Q: A tryptophan flanked by two acidic residues sits in a loop of this target, a bacterial DUF2203 family protein, or possibly one domain of it.

The target sequence is: MKLFTVEEANRLLPKVRAIVEEIQRAHRQLRAFREEARRAAQKSEANGGIDGGALFAAALVGMSERILELETLGVQLKDCERGLVDFPHLRDGRVVLLCWHVGEGDQIEWWHEWDAGFAGRQRL

The starting binder, a nanobody, is: QVQLQESGGGLVQAGGSLRLSCAASGSIESITQVGWYRQAPGKQREFVAISIGGEAAEAGSVKGRFTISRDNAKNTVYLQMNSLEPEDTAVYYCNVYIKRQSYWGQGTQVTVSA

Structure prediction before any mutation:
Amino acid sequence: MKLFTVEEANRLLPKVRAIVEEIQRAHRQLRAFREEARRAAQKSEANGGIDGGALFAAALVGMSERILELETLGVQLKDCERGLVDFPHLRDGRVVLLCWHVGEGDQIEWWHEWDAGFAGRQRL
Amino acid sequence: QVQLQESGGGLVQAGGSLRLSCAASGSIESITQVGWYRQAPGKQREFVAISIGGEAAEAGSVKGRFTISRDNAKNTVYLQMNSLEPEDTAVYYCNVYIKRQSYWGQGTQVTVSA
């Protein structure tokens, strides 16, 4: 497990933002494909899974590759729809999580306890 | 409430090895943070190693030489210290962080002679 300083996490943030935005796009594509497949199946159409099959598989692979890229950086993806990530960080003699999502600015401003999640966030 | 008891400290020559043990009075869960810290004379207590959720991290100064592990069935935390150097001389403390509370052992002395 990699431990980040706030400075290290902030330096990595532009790369993390780009990866997370790609994950969000893939997630939206997968949702759209699943909804179209569901509507086609409700109409008893034989091609409900065929129209999106290759594109669906490509989106899954692409999303999986971006998630693996985050994992390799030591960054934890927590919500792919919201673009929420955590960075393991040593604070006051314990491991906590620096917390950031795509809708926030260019610097990390929040942290939470390992088991607290987004709702337990506290300002740095 | 958790009580911690360290053992396995002592005097060792440079290049030697020691294994520290920390017995906890109560179950340590996989999400419980368990760790080792040290304090040399005249210095602040510093991070050595930590384990949480099946993951581990070590301080840069001990990476590759020290390994934290735990046995949840025995409620015991270990620190394997290899290739010991005189700079590793300190009192070593076991730490458990659970339910927003920190628990510390009384420490065990490690002395590394040149």
């Amino acid at each position: 497990m990699k431990l980040f300083t706030v400075e290290e996490a902030n330096r990595l943030l532009p790369k993390v933002r780009a990866i997370v935005e790609e994950i969000q796009r893939a997630h939206r594509q997968l949702r759209a494909f699943r909804e179209e497949a569901r509507r086609a199946a409700q109409k008893s159409e034989a091609n409900g899974g065929i129209d999106g099959g290759a594109l669906f598989a490509a989106a899954l692979v692409g999303m999986s590759e971006r998630i693996l890229e985050l994992e390799t950086l030591g960054v934890q993806l927590k919500d792919c729809e919201r673009g929420l990530v955590d960075f393991p960080h040593l604070r006051d003699g314990r491991v906590v999580l620096l917390c950031w999502h795509v809708g926030e600015g260019d610097q990390i401003e929040w942290w939470h306890e390992w088991d607290a999640g987004f709702a337990g966030r506290q300002r740095l | 409430q958790v009580q911690l008891q360290e053992s396995g400290g002592g005097l060792v020559q440079a290049g030697g090895s020691l294994r520290l043990s920390c017995a906890a009075s109560g179950s340590i869960e996989s999400i419980t943070q368990v760790g080792w810290y040290r304090q040399a004379p005249g210095k602040q207590r510093e991070f050595v190693a930590i384990s949480i959720g099946g993951e581990a991290a070590e301080a840069g100064s001990v990476k590759g030489r020290f390994t934290i592990s735990r046995d949840n069935a025995k409620n015991t935390v270990y620190l394997q210290m290899n290739s010991l150097e005189p700079e590793d001389t300190a009192v070593y403390y076991c730490n458990v962080y659970i339910k927003r509370q920190s628990y510390w052992g009384q420490g065990t002395q490690v002395t590394v002679s040149a």

How do the two meet?

A: With each chain numbered sequentially, that tryptophan is the target's Trp114, between Glu113 and Asp115. The nanobody's CDR2 loop touches it, along with the target's Met1, Leu3 and Val95. CDR1 meets the target's Arg94 and Val95, CDR3 faces its Arg94, Glu113 and Asp115, and the framework covers its Leu3, Leu90 and Gly93. All structures and changes in binding here come from computation, with nothing measured. Each step mutates the running best, initially this nanobody, and is compared with it.

Q: What does Gln33Phe + Ala56Arg do, in CDR1 and CDR2?

A: Predicted affinity decreases. The binder's Gln33 rests against the target's Arg94 and Val95 and hydrogen-bonds to the Val95 backbone, while its Ala56 shares a backbone hydrogen bond with the target's Met1. The variant cannot be placed reliably, so its contacts are unknown. Phenylalanine lacks glutamine's hydrogen-bonding amide, but either mutation could be responsible.

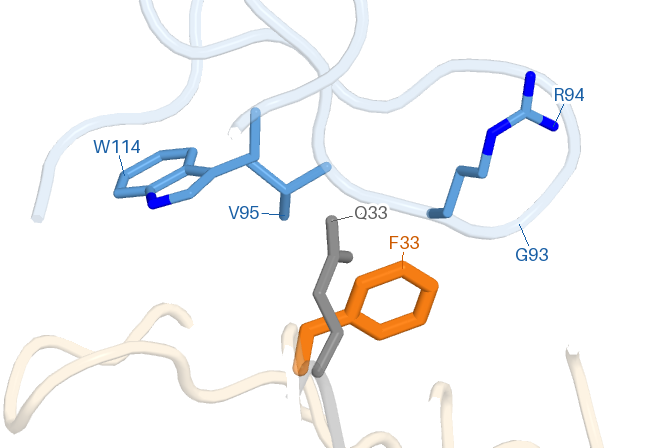
Gln33Phe is shown with the old side chain in gray, the new one in orange, and the target's Gly93, Arg94, Val95 and Trp114 in blue. Throughout, dashed lines are the polar contacts of just the one model drawn; the discussion ignores those that don't recur across predictions.

Q: And Ile50Tyr + Glu55Met, both in CDR2?

A: The calculation disfavors the pair. Beforehand, Ile50 lies against the target's Val95 and Glu55 against its Met1; afterward, the binding arrangement is uncertain. A tyrosine ring may be too bulky beside that valine, though this step cannot separate the two mutations.

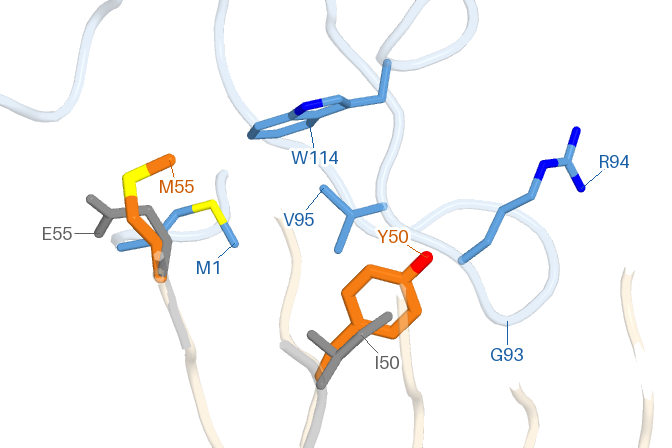
Ile50Tyr + Glu55Met appears with target residues including Met1, Val95 and Trp114.

Q: What about Gln33Ile alone?

A: It is disfavored, and the starting design remains the running best. No dependable structure emerges. Isoleucine could offer nonpolar contact with the target's Arg94 and Val95, but its side chain cannot hydrogen-bond to a backbone, which suggests that glutamine's amide matters here.

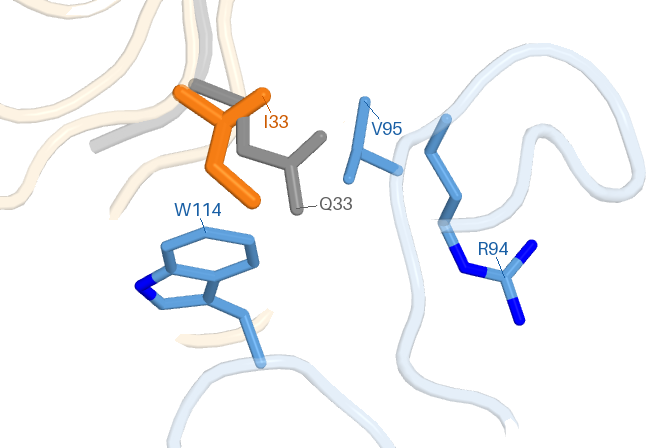
Gln33Ile is drawn beside the target's Arg94, Val95 and Trp114.

Q: How does Ile52Val fare in CDR2?

A: Predicted affinity increases greatly, and this becomes the running best. Isoleucine touches only the target's Trp114, whereas valine keeps that contact and also meets its Met1 and Val95. Both side chains are branched and hydrophobic, but valine is one carbon smaller, which plausibly lets the loop settle more closely into this nonpolar cluster.

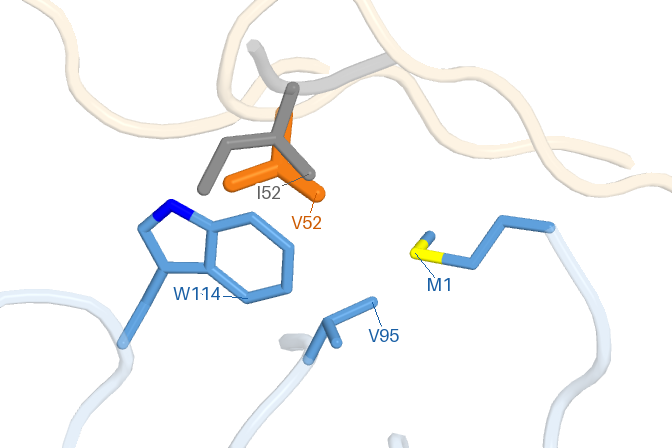
Ile52Val is shown among the target's Met1, Val95 and Trp114.

Q: With Val52 carried forward, what does Ala56Leu do?

A: Predicted affinity is essentially unchanged, so alanine stays. Either residue makes the same backbone hydrogen bond with the target's Met1. That bond needs no particular side chain, and the larger leucine finds nothing extra to touch.

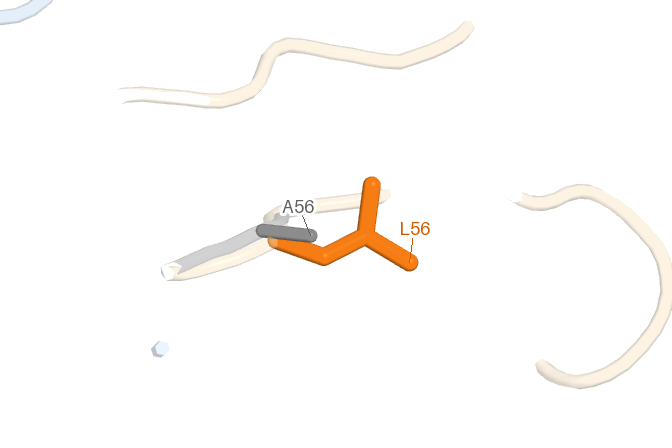
Ala56Leu is shown with no target residue near enough to draw.

Q: And Ala56Leu + Arg100His, which brings in CDR3?

A: This is strongly disfavored by the calculation. The binder's Arg100 lies against the target's Glu113 and forms a salt bridge with its Asp115; histidine, shorter and mostly neutral, holds no lasting contact. Leu56 loses the backbone bond to the target's Met1 and only grazes its Leu90 and Gly93, while the binder's Tyr97 loses its hydrogen bond to the target's Arg94. Since Ala56Leu alone is neutral, histidine or the combination is the likely cause.

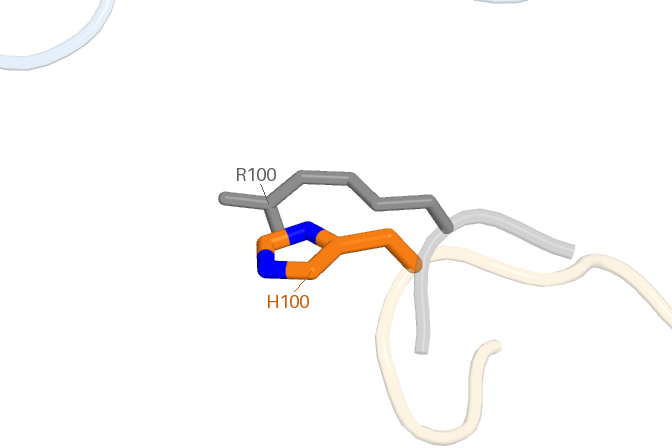
Arg100His is shown with no target residue within drawing distance.

Q: What happens with Arg100Lys?

A: The calculation has no real preference, and arginine is retained. Lysine keeps the positive charge but makes no persistent contact with the target's Glu113 or Asp115. The salt bridge therefore seems dispensable, and its loss alone is unlikely to explain the previous step. A positive charge near this acidic loop may be enough.

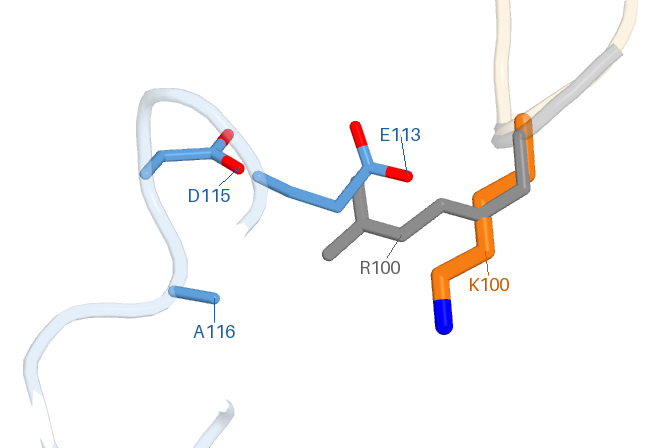
Arg100Lys appears with the target's Glu113, Asp115 and Ala116.

Q: What about Asn95Lys, in the binder's CDR3?

A: Predicted affinity decreases. Asparagine only brushes the target's Gly93, while lysine presses against it and hydrogen-bonds to the target backbone at Asp92 and Gly93. These added contacts do not explain the result. One possibility is that drawing a charged group out of water costs more than the bonds repay.

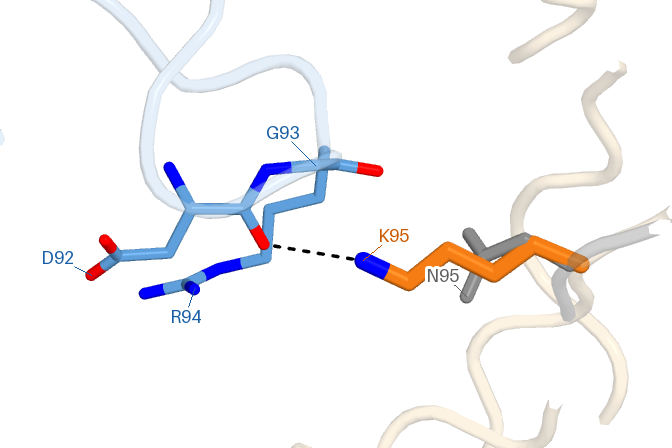
Asn95Lys is drawn with the target's Asp92, Gly93 and Arg94.

Q: How does Ala56Tyr + Arg100Glu come out?

A: There is a large decrease in predicted affinity. The complex is too uncertain to show what becomes of the backbone bond to the target's Met1. Glutamate would put a negative charge where arginine meets the target's Glu113 and Asp115, so repulsion is plausible, although the tyrosine may contribute.

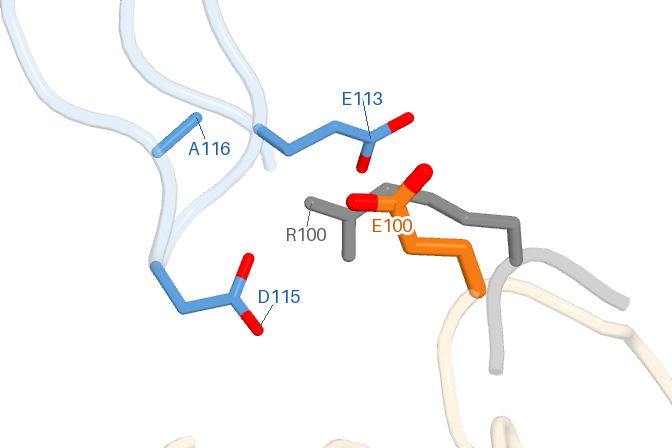
Arg100Glu is shown with the target's Glu113, Asp115 and Ala116.

Q: And Ser102Glu, farther along CDR3?

A: The calculation strongly disfavors it. Serine has no stable contact with the target, and the variant has no trustworthy placement, so contacts offer no direct explanation. The target's Asp92 is nearby, however, and may repel an added carboxylate.

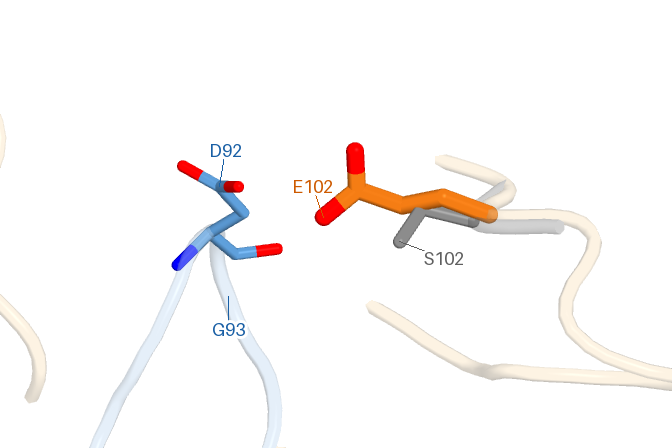
Ser102Glu appears beside the target's Asp92 and Gly93.

Q: What does Val52Phe + Arg100His give?

A: Predicted affinity decreases sharply, leaving the Ile52Val design as the running best. The new contacts cannot be established. Phenylalanine may crowd the space that valine fills among the target's Met1, Val95 and Trp114, but histidine also replaces the arginine facing the acidic loop, so neither can take the blame alone.

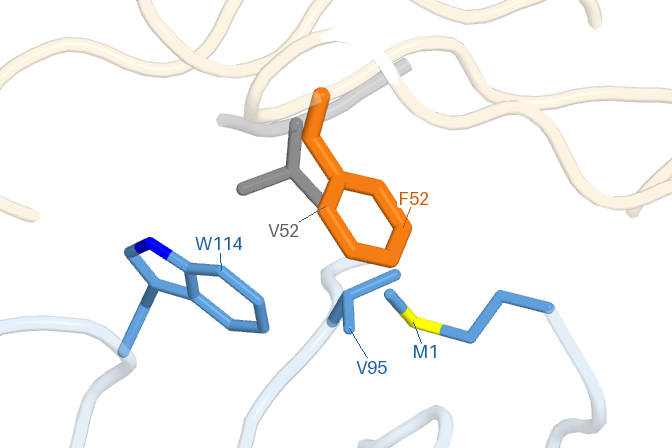
Val52Phe is drawn with the target's Met1, Val95 and Trp114.

Q: What about Ser102Leu?

A: It is favored by the calculation and joins Val52 in the running best. Leucine reaches the target's Gly93, where serine has no lasting contact. The binder's Asn95 also gains a hydrogen bond to that glycine's backbone, while its Tyr97 loses the one to the target's Arg94. Glycine leaves the backbone accessible, and a snugger fit around it apparently outweighs the loss.

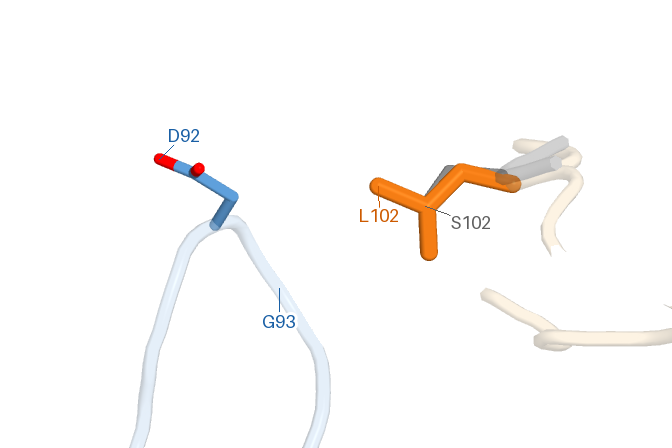
Ser102Leu appears beside the target's Asp92 and Gly93.

Q: On that design, what does Tyr97Glu do in CDR3?

A: Predicted affinity decreases greatly. Tyrosine lies against both the target's Arg94 and Glu113 and hydrogen-bonds to the latter. Glutamate still touches Arg94 and forms a salt bridge with it, but brings its negative charge close to Glu113. Repulsion and the missing ring probably cost more than the bridge provides.

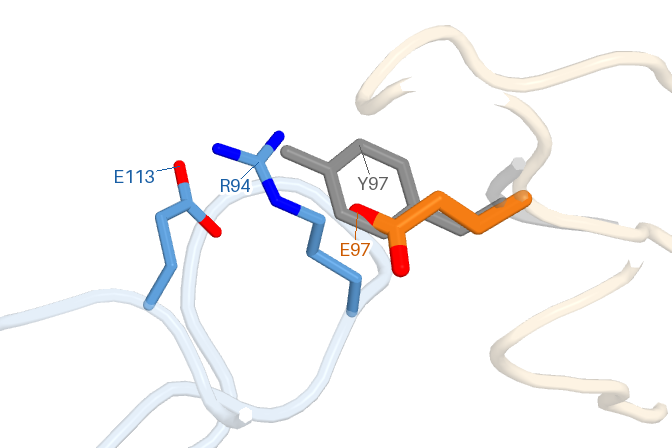
Tyr97Glu is shown with the target's Arg94 and Glu113.

Q: And the opposite charge, Tyr97Arg?

A: That is disfavored too, though less severely. Arginine forms a salt bridge with the target's Glu113 but lies against its like-charged Arg94, with which the binder's Gln33 also loses contact. Between two oppositely charged neighbors, either charge seems to attract one while repelling the other.

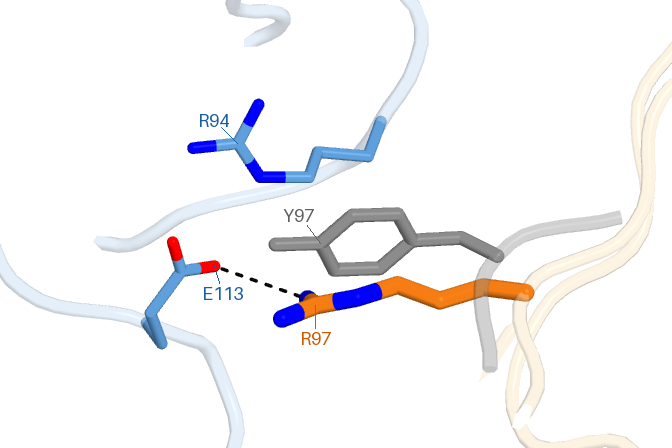
Tyr97Arg is drawn with the target's Arg94 and Glu113.

Q: How does Tyr97Leu compare with the running best?

A: Predicted affinity decreases. Leucine keeps contact with the target's Arg94 but neither touches nor hydrogen-bonds to its Glu113. Being uncharged appears insufficient without tyrosine's reach and hydroxyl group.

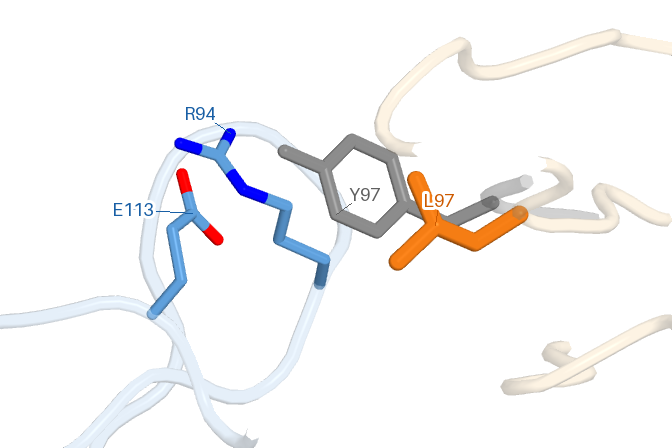
Tyr97Leu appears with the target's Arg94 and Glu113.

Q: And its isomer, with Tyr97Ile?

A: The calculation strongly disfavors it, so tyrosine stays. Isoleucine likewise touches only the target's Arg94, but the effects spread: the binder's Gln33, Arg100 and Leu102 lose their packing against the target's Arg94, Glu113 and Gly93, respectively. The binder's Tyr37 gains contact with the target's Leu90. Branching next to the backbone may shift how the nanobody sits, which would explain a larger penalty than leucine's.

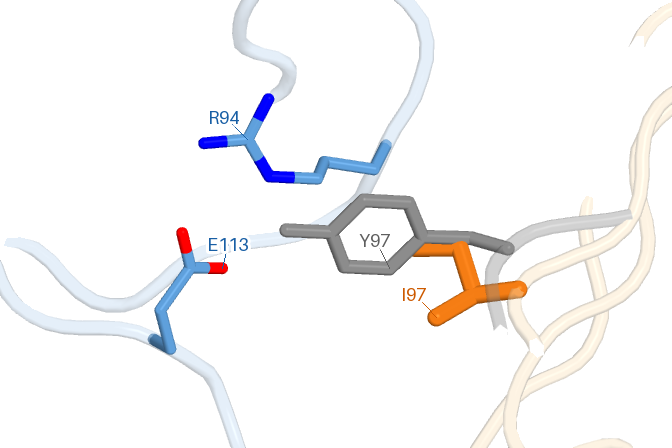
Tyr97Ile is shown beside the target's Arg94 and Glu113.

Q: What comes of Glu55Gln + Ala56Thr in CDR2?

A: Predicted affinity increases, and both mutations enter the running best. Position 55 still rests against the target's Met1, and position 56 keeps its backbone bond to it. Elsewhere, the binder's Tyr97 regains its hydrogen bond to the target's Arg94. The unchanged local contacts do not explain the gain; removing a negative charge may help, but neither mutation is tested alone.

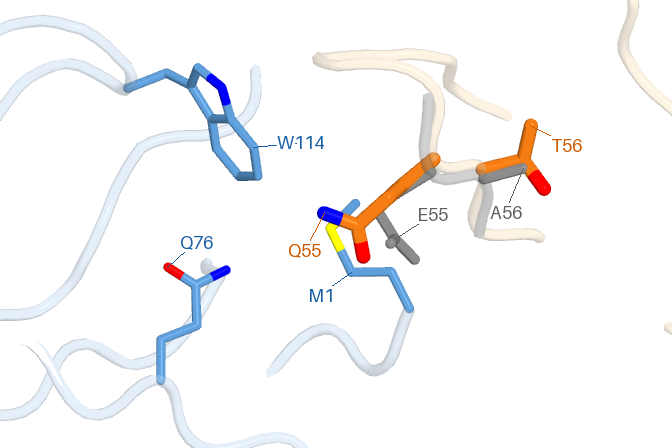
Glu55Gln + Ala56Thr is drawn with the target's Met1, Gln76 and Trp114.

Q: Which design is best overall?

A: The one carrying Ile52Val + Glu55Gln + Ala56Thr + Ser102Leu. The calculation strongly favors it over the start, and its interface is predicted with confidence.

Its sequence is: QVQLQESGGGLVQAGGSLRLSCAASGSIESITQVGWYRQAPGKQREFVAISVGGQTAEAGSVKGRFTISRDNAKNTVYLQMNSLEPEDTAVYYCNVYIKRQLYWGQGTQVTVSA

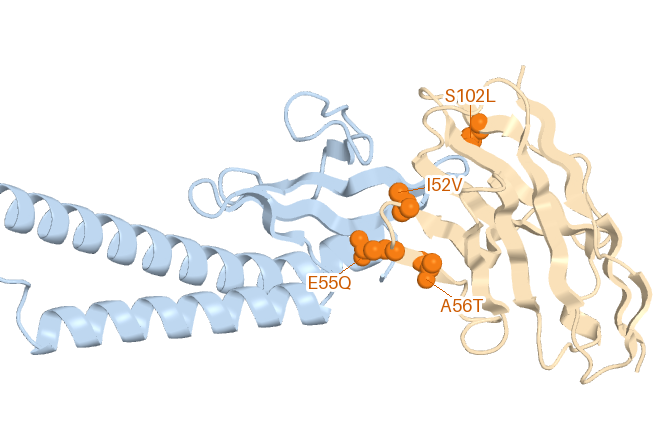
The whole final complex shows the target in pale blue and the binder in pale orange, with side chains that differ from the start as orange spheres.

Q: What does this target want from a binder?

A: The predictions favor a compact hydrophobic side chain at binder position 52, where valine fits among the target's Met1, Val95 and Trp114. The binder's Phe47, Ile50 and Ala57 extend that packing, while its neutral, polar Gln55 and Thr56 are favored as a pair beside the target's Met1.

They also favor hydrogen bonds from uncharged residues to the target's backbone: binder Gln33 to target Val95, binder Tyr37 and Asn95 to target Gly93, and the backbone of binder Thr56 to target Met1. Leucine at binder position 102 adds nonpolar cover over that glycine. Position 97 does best with tyrosine, spanning the target's Arg94 and Glu113, and position 100 accepts arginine or lysine near the acidic loop.

On the binder, the predictions argue against isoleucine at 33, lysine at 95, charged or aliphatic replacements at 97, and glutamate at 102. Aromatic rings at 33, 50 or 52 and histidine or glutamate at 100 also look unpromising, though that evidence comes only from paired mutations.